# Designing a minibinder for a Streptomyces MazG-like protein

The target is a MazG-like family protein from Streptomyces.

Target sequence: MDGATWDGVHKLRDWLDSEGQAAAGDVRLLRVLKIGEEFGEAAEAITGVLGANPRKGNSHDWQDVEKELSDVIVTAMVALATITTDAAKVLDERVEHLIVRARGEELPETGTSDGVHSSE

Starting binder sequence: MNFTAQQRDVIGLIKRNLEKSRFLLDQGFGEGAERFVAAIDPLIEEIKRKFFTPEQFAEVDRLANAQ

Modelled complex:
């Protein structure tokens, strides 16, 4: 995730703050709940791709799914940037943590006794 | 009942989330939809407590569930 994307996210957050949302309660809760709405839009779009959709047969296609997933991502980034001033760092560290966890869960190190002595 | 502009926006957000929750349940996404709905309900309740008075709760619920 590069700095141009985070710059845009910070502008969106600042725009939402200027609309007066920050003055009357805990907007962190609202911005987290908005993710639920965007997830629902993504679910609706993917269901629409499968032909459960309205008459024109093309009200939802995979480009609609791409758009709605992007809205989920941006909305979640705005919520994170509302909670912390270090949102990009928090996200980068979380991705790294998940990569390390996935790698460690697949290959337990101490169980290898089949070969000769291993040296570390 | 008189709501501020911000309160009306919050009612709208709750309403749209409830509409998408009903969509998920109606589409047969099974336990995933049930877990999602169970997860957002307490958040909606806390939002209601933060942005409305208890006297307003019944009207908020009515408006958020209106067609």
């Amino acid at each position: 995730m590069d700095g141009a994307t985070w710059d845009g996210v910070h502008k969106l957050r600042d725009w939402l703050d200027s609309e007066g949302q920050a003055a009357a309660g805990d907007v962190r809760l609202l911005r987290v709940l908005k993710i639920g709405e965007e997830f629902g839009e993504a679910a609706e779009a993917i269901t629409g791709v499968l032909g459960a959709n309205p008459r024109k047969g093309n009200s939802h296609d995979w480009q609609d799914v791409e758009k709605e997933l992007s809205d989920v991502i941006v909305t979640a980034m705005v919520a994170l940037a509302t909670i912390t001033t270090d949102a990009a760092k928090v996200l980068d560290e979380r991705v790294e943590h998940l990569i390390v966890r996935a790698r460690g869960e697949e290959l337990p190190e101490t169980g290898t006794s089949d070969g000769v002595h291993s040296s570390e | 009942m008189n709501f501020t502009a911000q309160q009306r926006d919050v009612i709208g957000l709750i309403k749209r989330n409830l509409e998408k929750s009903r969509f998920l349940l109606d589409q047969g996404f099974g336990e995933g939809a049930e877990r999602f709905v169970a997860a957002i309900d307490p958040l909606i309740e806390e939002i209601k407590r933060k942005f409305f008075t208890p006297e307003q709760f019944a009207e908020v619920d009515r408006l958020a569930n209106a067609q």

Every structure here, and every gain, loss or tie in binding, is computed rather than measured.

## The surface around target D26 and L30

Problem: Binder L13, on helix 1, rests against target L30, L33 and K34. Would L13→N be expected to mature affinity?

Solution: No, predicted affinity erodes sharply, and the starting design remains the incumbent, the best so far. No reliable bound arrangement emerges. A polar amide probably suits this leucine-rich patch poorly.

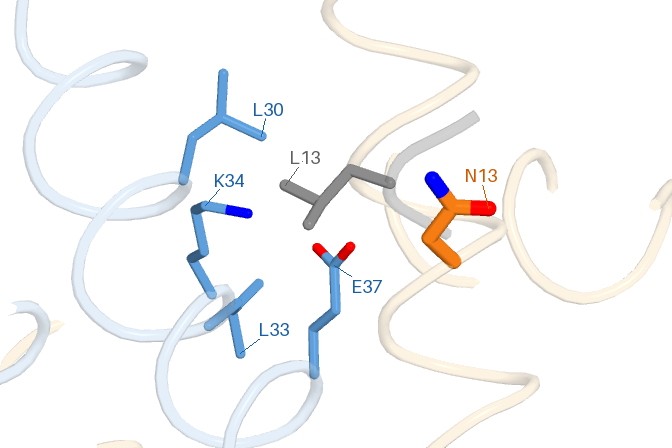
L13→N beside target L30, L33, K34 and E37, with the old side chain gray, the new one orange and target residues blue. Only one of the repeated predictions is pictured each time, with dashes for its possible hydrogen bonds; the text follows the consensus of the predictions, so the two can differ.

Problem: Binder F51, on helix 2, lies against target G25, D26 and L30. Does F51→Y weaken predicted binding?

Solution: No, it strengthens it, and this candidate becomes the incumbent. Tyrosine keeps those contacts and adds a hydrogen bond to the backbone of target D26. A ring with a polar tip seems suited to a loop with accessible backbone.

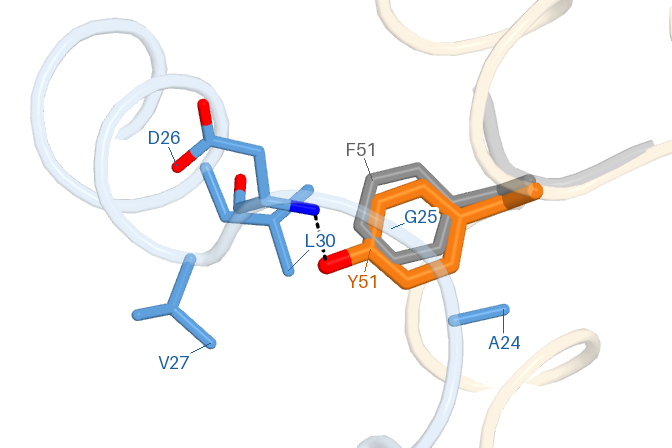
F51→Y beside target G25, D26 and L30.

Problem: Binder K50, on helix 2, only grazes target A24, G25, D26 and L29. Does K50→S improve complementarity?

Solution: No, modelled binding is about the same, and the incumbent stays. S50 hydrogen-bonds to target D26's backbone. Binder I40 gains contact with target L33, and binder Y51 with target A24 and the Q21 backbone, while binder E46 leaves target L29. These contacts do not explain the tie.

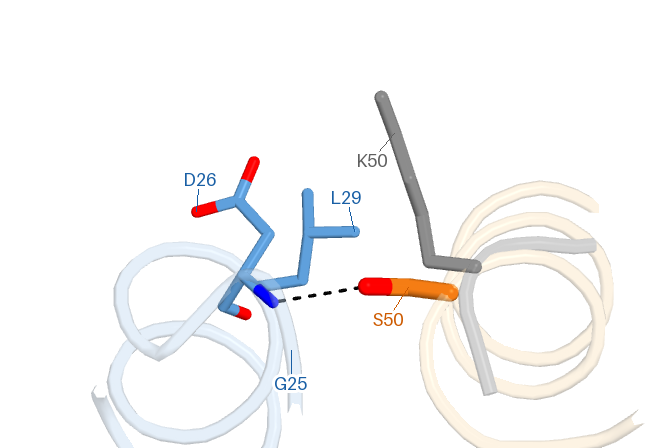
K50→S beside target G25, D26 and L29.

## The target's helical face and adjoining loop

Problem: Binder L13 touches target L30, L33 and K34, and binder loop residue F29 touches target A43. On binder helix 2, L43 meets target L29, V32 and L33, and Y51 meets target G25, D26 and L30. True or false: L13→V + F29→M + L43→M + Y51→E changes predicted binding very little.

Solution: False; it deteriorates greatly, and the candidate, which cannot be placed reliably, is dropped. Glutamate near target D26 may be repelled, but no substitution can be singled out.

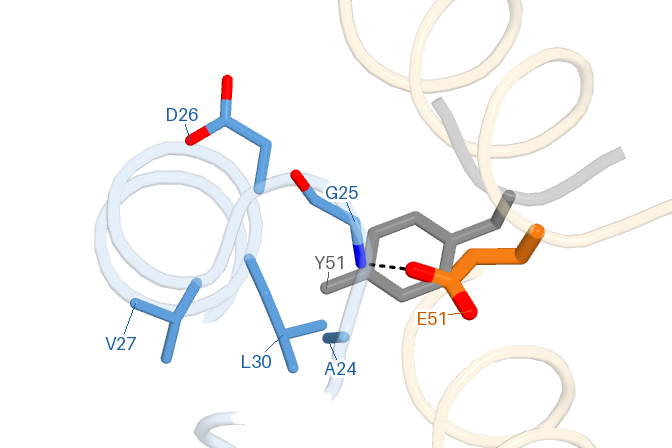
Y51→E beside target G25, D26 and L30.

Problem: On binder helix 1, L13 contacts target L30, L33 and K34, K20 forms salt bridges with target E41 and E44, and F23 meets target E44 and T47. On helix 2, F36 covers target G36 and F39. If built, would L13→F + K20→L + F23→M + F36→M beat the incumbent?

Solution: Probably not; it is predicted to fall far short, with no convincing complex. Removing the lysine's charge and enlarging binder position 13 are both plausible causes.

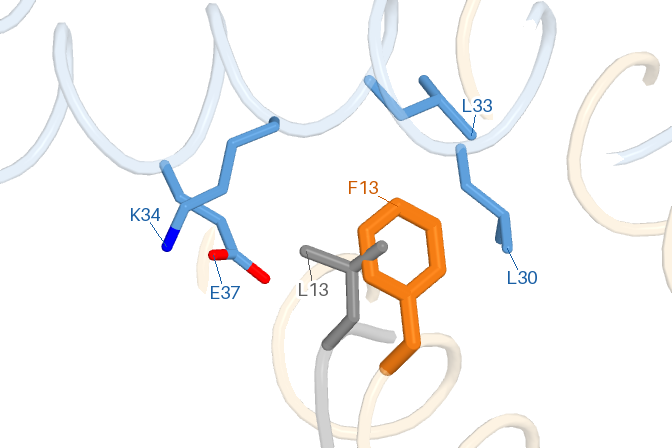
L13→F, one of this candidate's substitutions, beside target L30, L33 and K34.

Problem: Would L13→F alone, at the binder's contact with target L30, L33 and K34, be expected to mature affinity?

Solution: No, computed affinity drops steeply, and the binder's placement is again uncertain. With asparagine also disfavored, this site appears to need leucine's shape as well as its hydrophobicity. L13 stays.

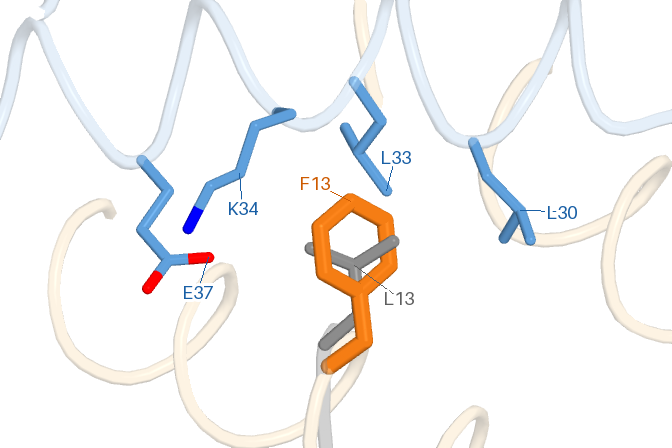
L13→F beside target L30, L33, K34 and E37.

Problem: On binder helix 2, F36 touches target G36 and F39, D41 has no lasting contact, I47 meets target L29, L30 and L33, and K50 skims the region around target D26. Does F36→Y + D41→L + I47→V + K50→S make a weaker predicted binder?

Solution: No, a stronger one, and all four substitutions enter the incumbent. Y36 hydrogen-bonds to target G36's backbone and still touches F39, V47 keeps isoleucine's partners, S50 bonds to target D26's backbone, and L41 stays off the interface. Binder Q6, L13 and F29 gain target A24, E37 and T47, respectively. Binder E46 loses target L29, and binder Y51 its bond to target D26. The binder may seat better overall, though K50→S alone was neutral and credit cannot be assigned.

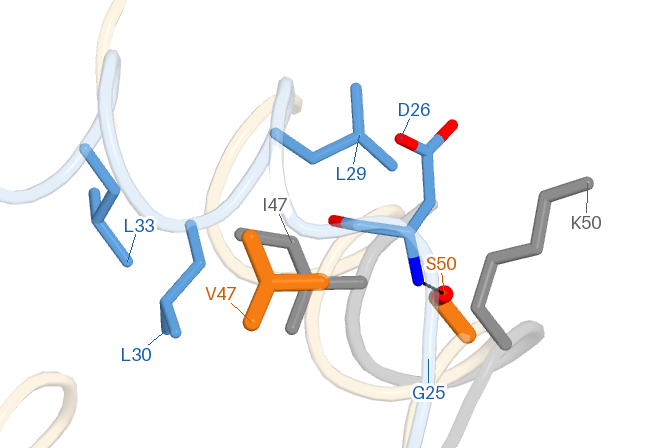
I47→V + K50→S beside target D26, L29, L30 and L33.

Problem: On binder helix 1, Q6 bonds to target E19's backbone and touches A24, while Q27 brushes target A52 and N53. Binder V47 meets target L29, L30 and L33, and binder Y51 lies along target A24 to D26 and L30, bonding to the Q21 and V27 backbones. Does Q6→F + Q27→F + V47→L + Y51→W improve complementarity?

Solution: No, predicted binding worsens greatly, and the incumbent holds. No dependable complex is found. Added bulk and lost hydrogen bonds could both contribute.

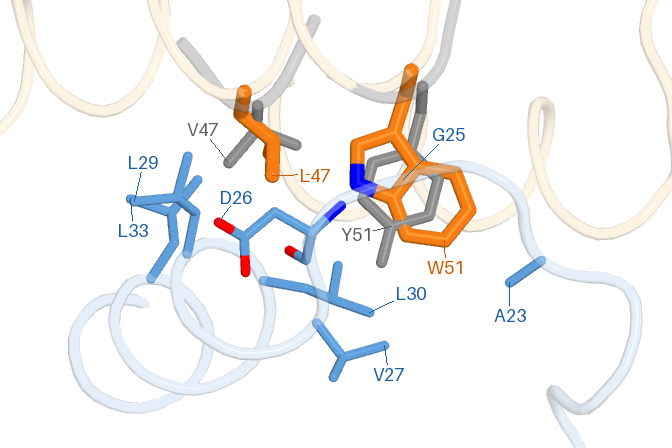
V47→L + Y51→W beside target D26, L29, L30 and L33.

## Around target F39, L33 and L29

Problem: Binder P42, within helix 2, makes no persistent target contact. True or false: P42→A changes predicted binding very little.

Solution: False; it improves, and A42 joins the incumbent. Alanine makes no persistent contact either, so the effect is presumably indirect. Proline lacks the backbone NH that helices use for hydrogen bonding, and replacing it may steady helix 2.

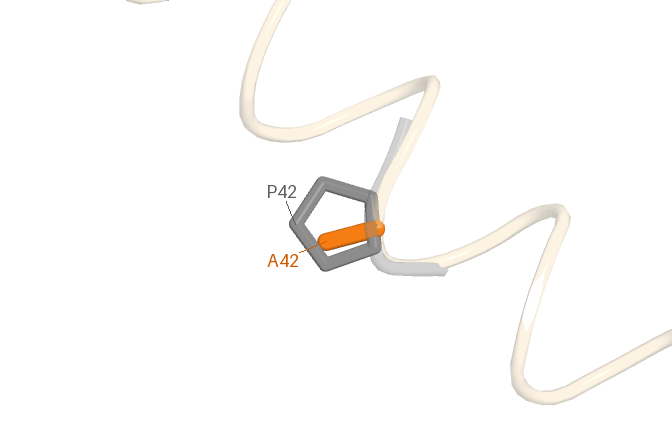
P42→A, with no target residue near enough to be drawn.

Problem: Binder Y36 now touches only target F39. If built, would the Y36→L candidate beat the incumbent?

Solution: Probably not; they are predicted to be even, so Y36 stays. Leucine also rests on target F39, suggesting that nonpolar contact is enough here.

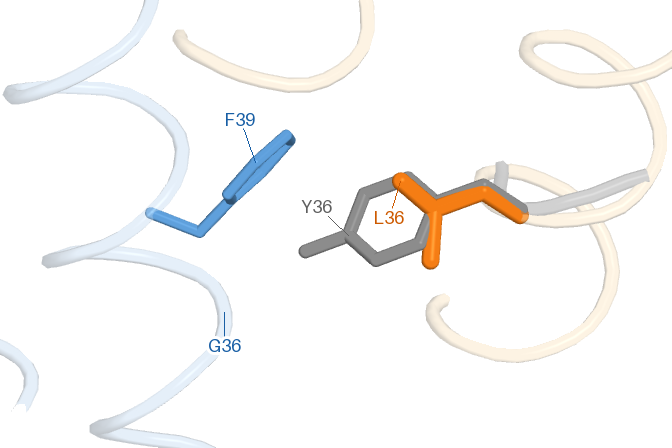
Y36→L beside target G36 and F39.

Problem: Binder I14, on helix 1, has only a glancing contact with target L33. Would I14→R be expected to mature affinity?

Solution: No, predicted affinity erodes badly, and I14 is kept. Arginine finds no stable target partner. So small a contact change explains little; the charge may instead disturb packing between the binder's helices.

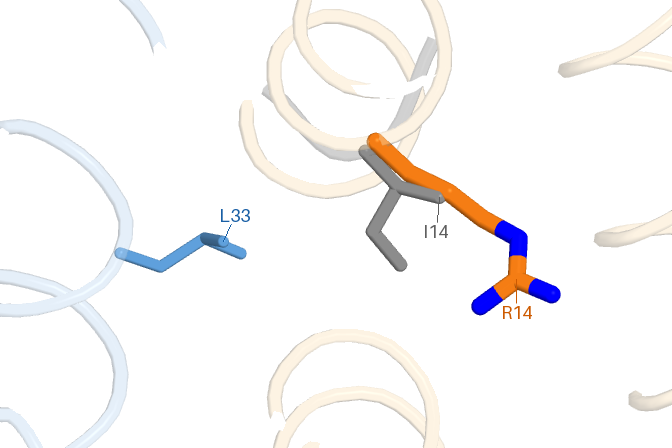
I14→R beside target L33.

Problem: Binder E46, on helix 2, hardly reaches target L29. Does E46→M weaken modelled binding?

Solution: Yes, it is weaker, and the candidate is set aside. Methionine does settle against target L29, so contacts do not explain the loss. Glutamate may help the binder itself, perhaps by keeping an exposed edge polar.

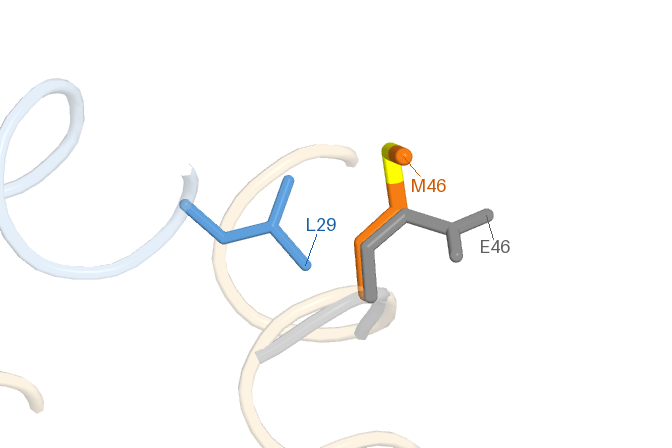
E46→M beside target L29.

Problem: At that same marginal contact with target L29, does binder E46→L improve complementarity?

Solution: No, computed binding is much worse, and E46 remains. Leucine only grazes target L29. Both nonpolar replacements lose, consistent with a role for glutamate's charge or polarity.

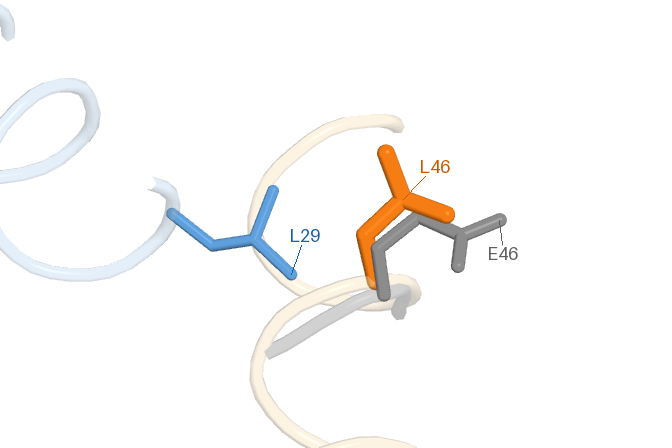
E46→L beside target L29.

## The target's leucine patch and its polar flanks

Problem: Binder Q6 contacts target E19 and A24, binder V10 on helix 1 meets target L30, binder F23 meets target E44 and T47, and binder V47 touches target L29, L30 and L33. True or false: Q6→H + V10→F + F23→Y + V47→G changes predicted binding very little.

Solution: False; it deteriorates severely, leaving no trustworthy bound structure, and nothing is kept. Glycine removes a side chain and tends to loosen helices, while phenylalanine may crowd target L30, but their effects cannot be separated.

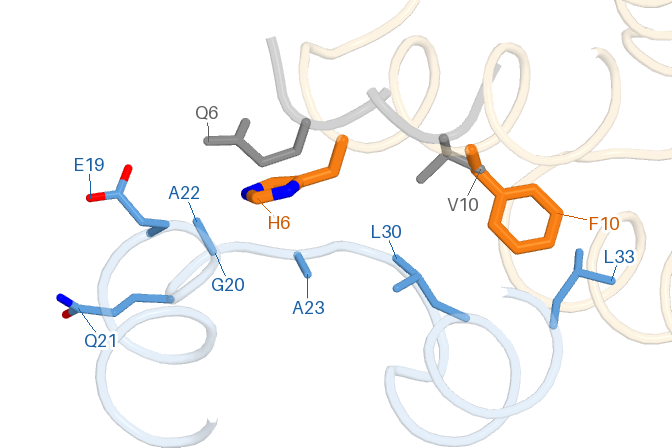
Q6→H + V10→F beside target E19, Q21, L30 and L33.

Problem: Binder R16, on helix 1, forms a salt bridge with target E37 but sits near the like charge of target K34. If built, would R16→N beat the incumbent?

Solution: Probably not; the prediction is a tie, and R16 stays. Asparagine touches and hydrogen-bonds to target E37. That bond, with relief from repulsion, may offset the lost salt bridge.

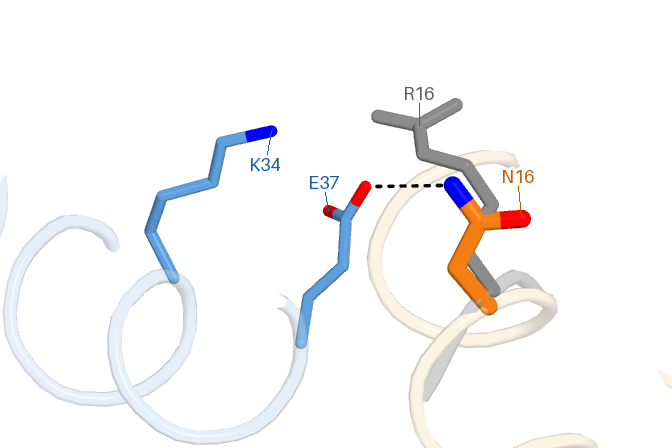
R16→N beside target K34 and E37.

Problem: Binder V10, F29 and Y36 touch target L30, T47 and F39, respectively, and the binder's own D26, on helix 1, brushes target R55. Would V10→L + D26→E + F29→Y + Y36→K be expected to mature affinity?

Solution: No, predicted affinity falls heavily, and the incumbent stands. The candidate has no well-defined position on the target. Lysine beside the nonpolar target F39 is one suspect, though it is not tested alone.

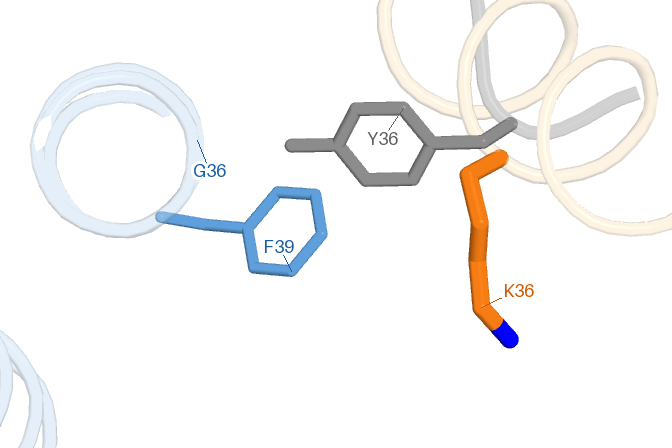
Y36→K beside target G36 and F39.

Problem: Binder R16 pairs with target E37, close to target K34. Does R16→L make a weaker predicted binder?

Solution: Yes, weaker, so R16 is retained. Leucine still touches target E37 but cannot bond to its carboxylate. Since uncharged asparagine was tolerated, a polar partner seems to matter more than positive charge.

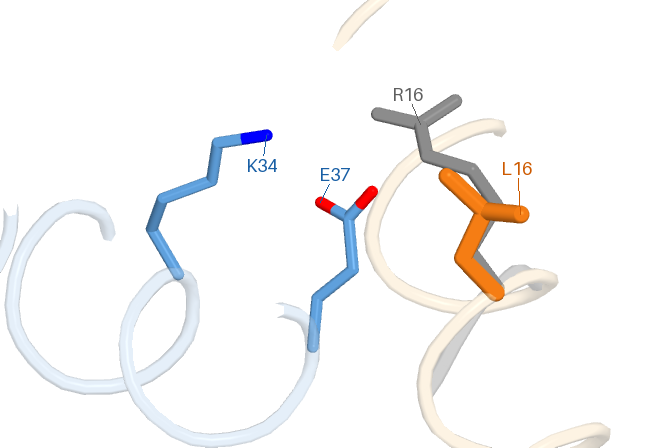
R16→L beside target K34 and E37.

Problem: Binder D26 skims target R55, and binder I40, on helix 2, touches target L33. Binder S50 and Y51 bond to the backbones of target D26 and Q21, respectively, with the ring covering target A24, G25, D26 and L30. Does D26→N + I40→L + S50→V + Y51→Q improve complementarity?

Solution: No, modelled binding is far worse, and the candidate is discarded. N26 has no stable partner, L40 keeps target L33, V50 meets target G25 and L29, and Q51 retains only target L30. Both backbone bonds vanish, as does the one from binder Q6 to target E19. A looser hold on this region is a likely cause, though no substitution is isolated.

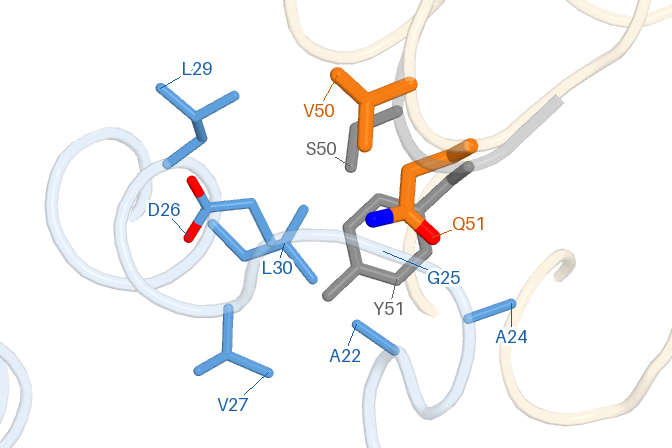
S50→V + Y51→Q beside target A24, G25, D26, L29 and L30.

## The whole interface

The best design carries F36→Y + D41→L + P42→A + I47→V + K50→S + F51→Y and is predicted to bind far better than the start, with a confidently modelled interface.

Final binder sequence: MNFTAQQRDVIGLIKRNLEKSRFLLDQGFGEGAERYVAAILALIEEVKRSYFTPEQFAEVDRLANAQ

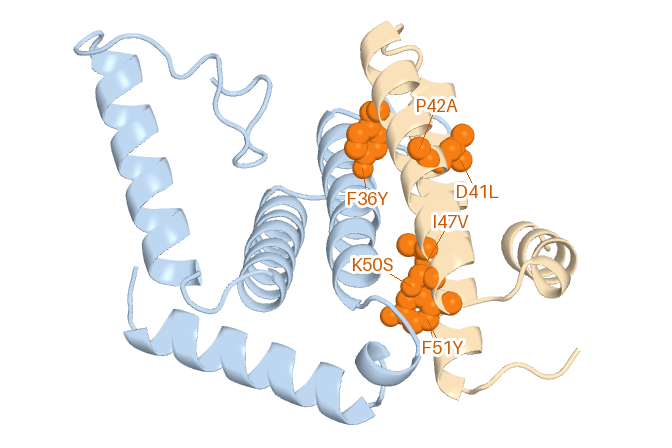
The final complex, with the target pale blue, the binder pale orange and side chains that differ from the start as orange spheres.

The predictions favor nonpolar cover for target L29, L30 and L33, supplied by binder V10, L13, I40, L43, I44 and V47, with leucine preferred at 13. Near the target loop, they favor binder Y51, which combines ring contact with hydrogen bonding, while binder Q6 and S50 also bond to target backbone.

Along the target's acidic stretch, binder position 16 does best with a hydrogen-bond donor for E37, alongside backbone bonds from binder N17 and salt bridges from binder K20. Either tyrosine or leucine at binder position 36 serves against target F39.

Off the main contact surface, the predictions favor alanine over proline at binder position 42. They disfavor arginine at 14, nonpolar replacements at 16 or 46, and asparagine or phenylalanine at 13.